Client: The target is an Imm10 family immunity protein from Prosthecobacter sp.: MKSDFTVSCVSVDEIEDEKGIAVWLADADPVEVDYLTFQRALEPDEQSVRLGLNRVYAERNDQGFSGYGGIESVSLFRDHLEVHFNGKGSKFMGGLSTMKVSFELDAAAFQKLREGLAVCFDGLGKYHDGADF

The starting design is a 64-residue minibinder: MLIIIEVDNMRVVFNPDLPAGPLKRVPAKLADKLKKKVAELEGYVFEVKSVENPNVVYVRVELK

What does the site look like?

Consultant: It spans target strands and loops, mixing acidic residues such as Asp13, Glu18 and Asp29 with nonpolar ones such as Ile15, Trp24, Pro30 and Tyr57. The binder meets it with strands and loops of its own. Every structure and binding effect discussed here is computed, not measured. Residues belong to the binder unless I assign them to the target, and each candidate is compared with the parent sequence, the best design so far.

Client: What does Pro27Arg do in the third strand?

Consultant: It brings a large predicted loss. Pro27 rests against target Pro30 and Val31, whereas the arginine candidate has no reliable bound arrangement. A long, charged side chain probably suits this small nonpolar patch poorly.

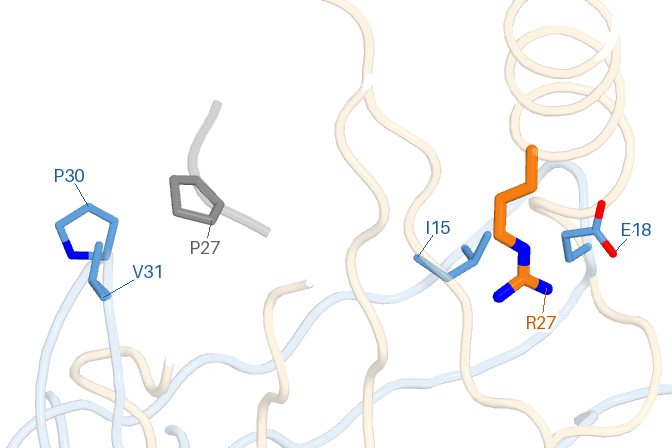
Pro27Arg overlaid on the parent pose near target Ile15, Glu18, Pro30 and Val31, with the old side chain gray, the new one orange and target residues blue. The close-ups each come from a single predicted structure, whose polar contacts are dashed; the text goes by what most predictions agree on, which may be fewer bonds.

Client: And Pro27Phe?

Consultant: Again the predicted loss is large, and the binder cannot be placed with confidence. Being nonpolar is not enough, so proline's compact shape or backbone restraint may be what counts.

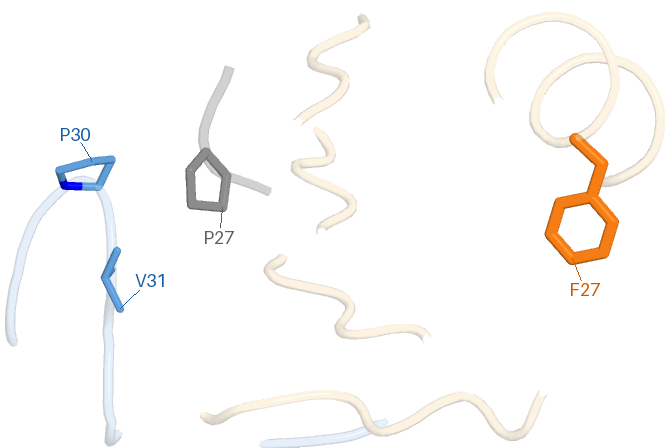
Pro27Phe overlaid on the parent pose near target Pro30 and Val31.

Client: What about Leu2Phe and Pro22His in loops, with Arg25Tyr in the third strand?

Consultant: Together they give a large predicted loss, with no dependable pose. In the parent sequence, Leu2 meets target Gly64 and Pro22 meets target Tyr57. Arg25 lies against target Trp24, hydrogen-bonds to target Ser11 and the Ala28 backbone, and pairs with target Glu32. Tyrosine cannot supply that charge, but any of the three substitutions could be responsible.

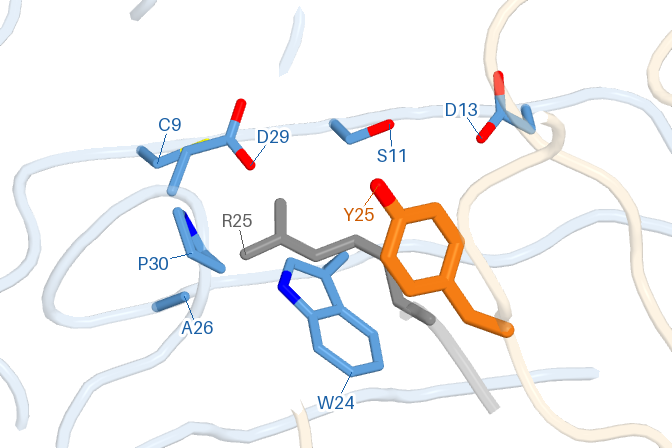
Arg25Tyr with target residues including Ser11, Asp13, Trp24 and Asp29.

Client: How do the loop substitutions Ala20Gly and Asn53Asp fare?

Consultant: They yield a predicted gain, and this candidate becomes the parent sequence. Position 20 only grazes the target either way, while position 53 trades a hydrogen bond to target Asp29 for an unfavorable pairing of like charges. Elsewhere, backbone hydrogen bonds appear from Pro22 to target Gln63 and from Glu52 to target Asp13, though other contacts go, including the Arg25 salt bridge. Glycine may let its loop settle differently, but neither substitution is isolated.

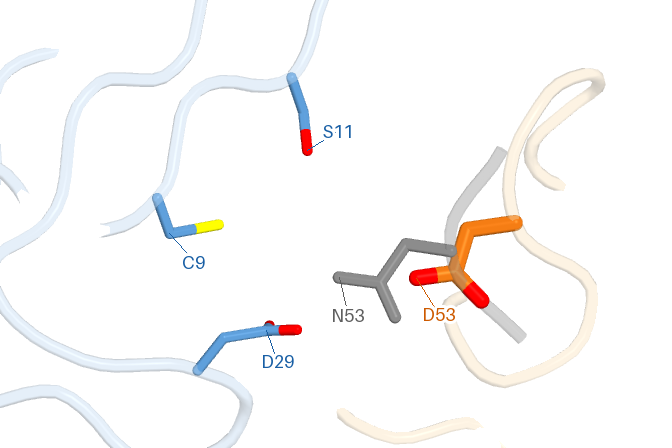
Asn53Asp with target Cys9, Ser11 and Asp29.

Client: What happens with Pro22Tyr and, in the fifth strand, Arg60Glu?

Consultant: A large predicted loss follows, and the pose becomes uncertain. Pro22 fits against target Tyr57 and bonds through the backbone to target Gln63, while Arg60 forms a salt bridge with target Glu18. Tyrosine may disturb the loop, and glutamate would be expected to turn attraction into repulsion.

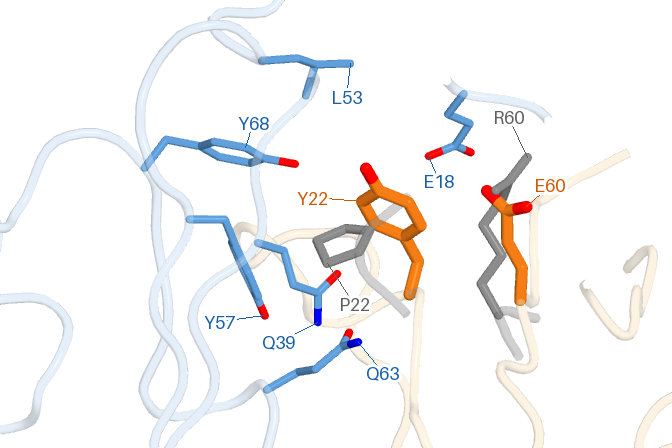
Pro22Tyr and Arg60Glu overlaid on the parent pose, with target residues including Glu18, Tyr57 and Gln63.

Client: And the loop substitution Glu52Lys?

Consultant: That is a large predicted gain, and it is carried forward. Glu52 has a salt bridge with target Lys112 and a backbone bond to target Asp13, whereas lysine holds no lasting contact. However, Arg25 now pairs with target Asp13, and Lys49 reaches target Ile15 and Asp17, while Leu18 and Val48 lose packing. Added positive charge plausibly suits this acidic surface and helps other residues engage it.

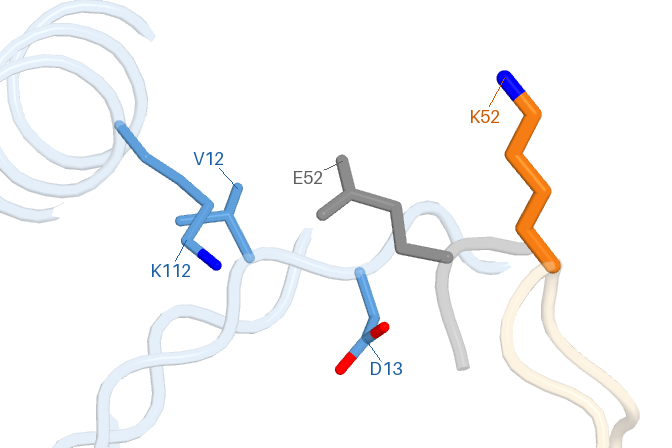
Glu52Lys with target Val12, Asp13 and Lys112.

Client: What does Asp32Glu do in the helix?

Consultant: It causes a large predicted loss, although neither side chain has a stable target contact. Lys49 lets go of target Ile15 and Asp17, and Val51 leaves target Asp13, while Leu18 and Lys24 gain packing. The contacts do not explain why a slightly longer acid causes this shift.

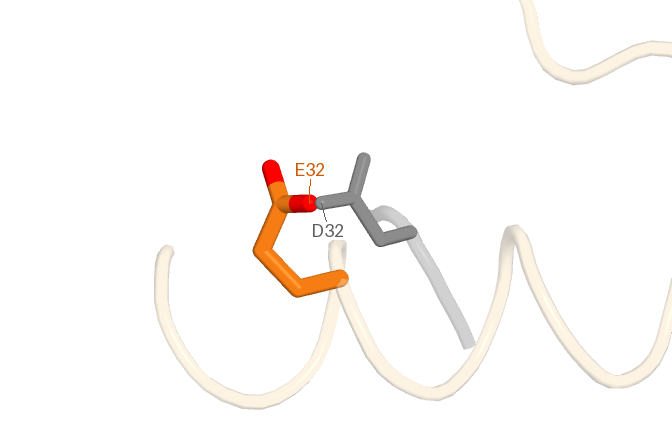
Asp32Glu, with no target residue close enough to draw.

Client: How about Val12Ala in the second strand with Leu34Ile in the helix?

Consultant: The pair shows a large predicted loss. Neither position engages the target steadily, before or after. Val48, Ser50 and Val51 gain contacts, but Leu23 leaves target Ile15, and Lys49 loses target Ile15 and Asp17. Altered packing within the binder might be reshaping its binding face.

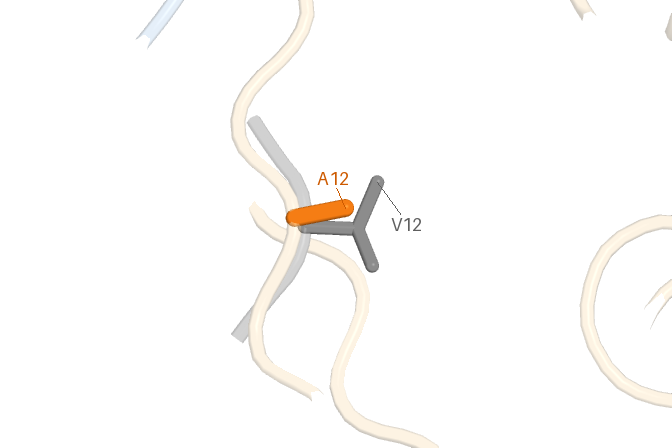
Val12Ala, with no target residue near enough to show.

Client: And Val12Ala alone?

Consultant: It is enough for a large predicted loss. Position 12 stays off the interface, yet Lys49 loses the same partners, despite new contacts from Asn9, Val48 and Ser50. Valine favors strands more than alanine does, so it may support the sheet.

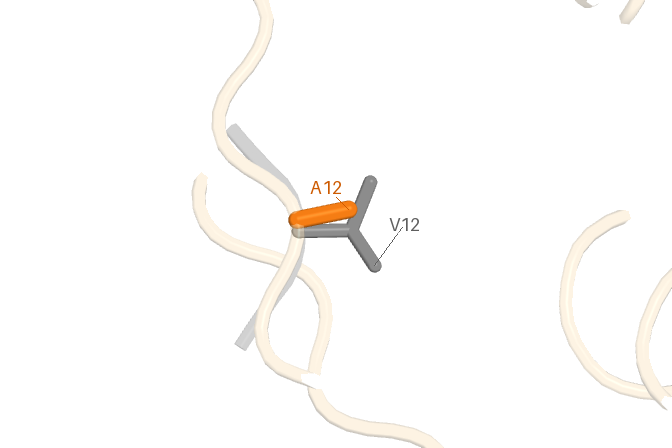
Val12Ala alone, with no target residue within drawing range.

Client: What of Asn15His, Pro19Trp and Gly21Thr, all in one loop?

Consultant: They amount to a predicted loss. His15 keeps asparagine's contacts with target Gln63 and adds a hydrogen bond, and Thr21 merely brushes target Tyr68. Trp19 lies against target Leu51, giving up proline's packing and backbone bond with target Tyr68. That exchange may be the cost, though it is not isolated.

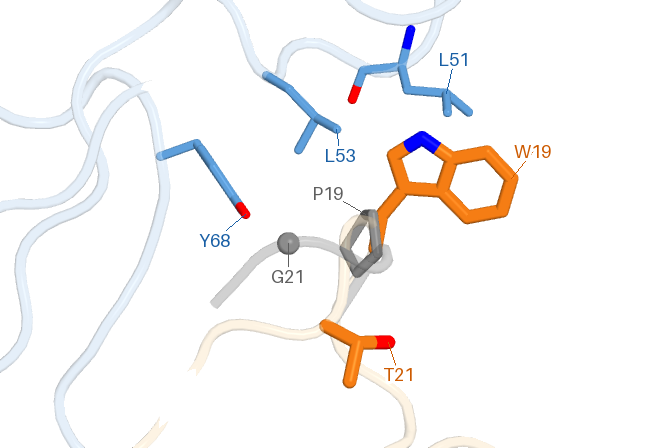
Pro19Trp and Gly21Thr with target Leu51, Leu53 and Tyr68.

Client: What if the loop substitution Asn9Gly accompanies Leu34Ile?

Consultant: The result is a large predicted loss. Glycine removes only a faint contact with target Val31, and position 34 still has no steady partner. Once more Lys49 releases target Ile15 and Asp17 as Val48 and Ser50 gain contacts, suggesting an indirect effect of one or both substitutions.

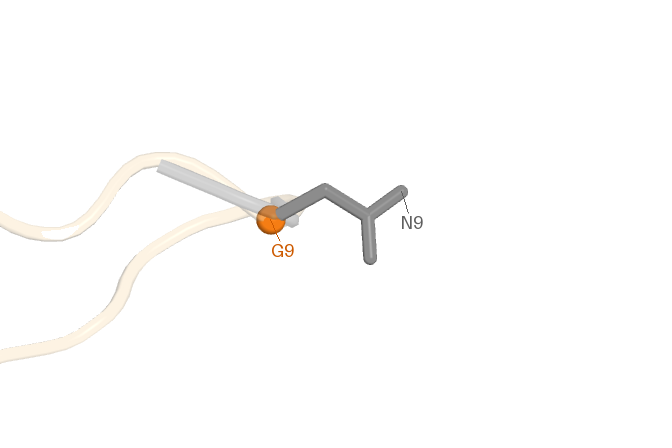
Asn9Gly, with no target residue close enough to draw.

Client: And Phe14Tyr in the second strand with Arg25Tyr?

Consultant: This candidate suffers a large predicted loss and has no trustworthy pose. Phe14 hardly reaches target Gln63, whereas Arg25 bonds to target Ser11, lies on target Trp24 and bridges target Asp13 and Asp29. Losing arginine is the likelier cause, but Arg25Tyr has company in both its candidates.

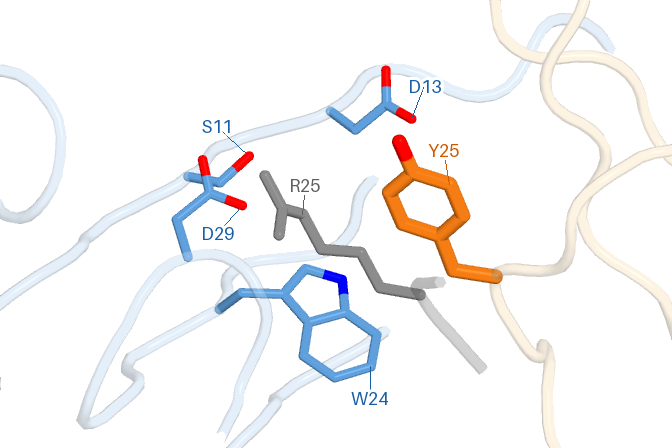
Arg25Tyr with target Ser11, Asp13, Trp24 and Asp29.

Client: How does Asn9Gly do with Ile3Val and Leu63Lys, in the first and fifth strands?

Consultant: There is a predicted gain, and all three enter the parent sequence. None of the new residues holds a target contact, so the interface offers no direct explanation, though extra positive charge may help. Since Gly9 is tolerated here, Leu34Ile looks more suspect in the earlier pairing.

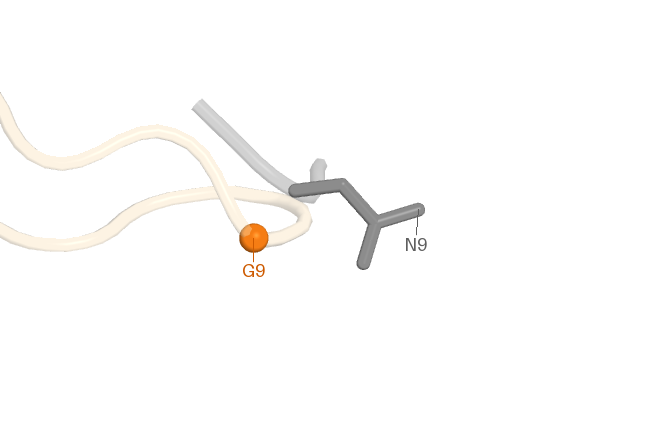
Asn9Gly, with no target residue near enough to show.

Client: What about Met10Leu in the second strand?

Consultant: Predicted binding is essentially unchanged, so the parent sequence stays. Methionine skims target Glu32, while leucine settles against target Val31, a nonpolar contact that apparently adds little.

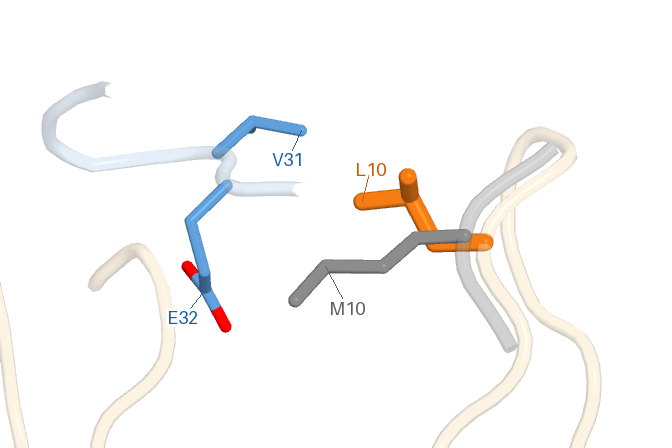
Met10Leu with target Val31 and Glu32.

Client: What does Val12Ala do in this parent sequence?

Consultant: It gives a predicted loss, milder than before. Position 12 still has no steady target partner, but Lys24 loses its hydrogen bond to target Tyr35. That again fits a supporting role for valine.

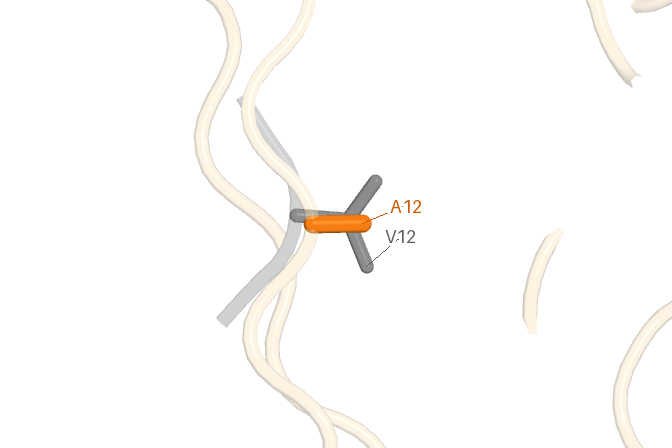
Val12Ala, with no target residue within drawing range.

Client: And Leu2Phe by itself?

Consultant: The predicted loss is large. Both side chains sit against target Gly64, but with phenylalanine, Asn15 stops packing against target Gln63. The larger ring may fit this target loop poorly, and it could have contributed to the earlier triple substitution's result.

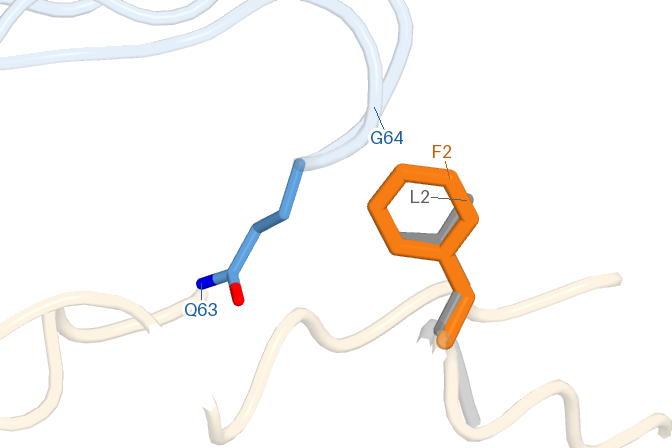
Leu2Phe with target Gln63 and Gly64.

Client: What happens with Pro27Leu, plus Lys49Arg in the fourth strand and Ser50Met just beyond it?

Consultant: They produce a large predicted loss, leaving no convincing pose. In the parent sequence, Pro27 meets target Pro30, Lys49 lies along target Ile15 and pairs with target Asp17 and Glu18, and Ser50 bonds backbone to backbone with target Glu16. The result matches the other Pro27 replacements, although positions 49 and 50 may contribute.

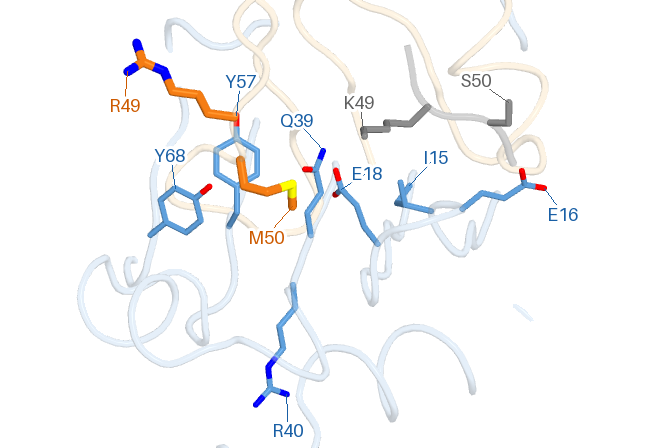
Lys49Arg and Ser50Met overlaid on the parent pose, with target residues including Ile15, Glu16 and Glu18.

Client: Which design is best overall?

Consultant: The one carrying Ile3Val, Asn9Gly, Ala20Gly, Glu52Lys, Asn53Asp and Leu63Lys. It shows a large predicted gain over the start, with a confidently modelled interface. Its sequence is: MLVIIEVDGMRVVFNPDLPGGPLKRVPAKLADKLKKKVAELEGYVFEVKSVKDPNVVYVRVEKK

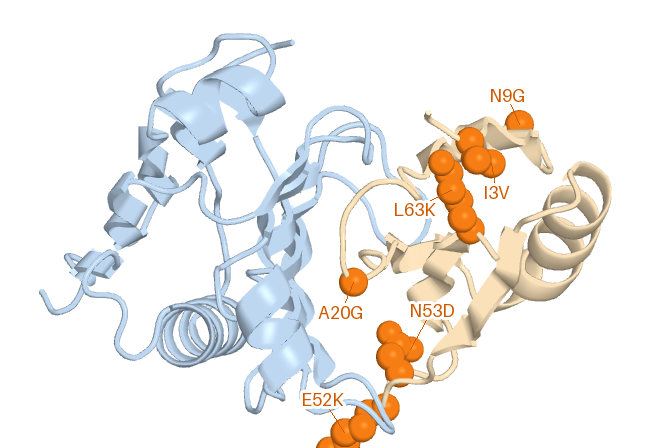
The final complex, with the target pale blue, the binder pale orange and side chains that differ from the start as orange spheres.

Client: So what does this target want from a binder?

Consultant: The predictions favor positive side chains facing its acids: Arg25 at target Asp13 and Asp29, Lys49 at target Asp17 and Glu18, Arg60 at target Glu18, and Lys24 at target Glu32. They also prefer lysine to glutamate at position 52, even without a direct partner.

Around those charges, they favor compact packing from Pro27 on target Pro30, Leu2 on target Gly64 and, less certainly, Pro19 and Pro22 on target Tyr68 and Tyr57. Leu23, Val51 and Tyr58 cover target Ile15 in the model, though no candidate varies them.

They argue against bulkier residues at positions 2 and 27 and, from combined substitutions only, against removing the positive charge at 25 or 60. They also favor keeping Val12, Asp32 and probably Leu34, because even modest changes away from the interface can bring a large predicted loss.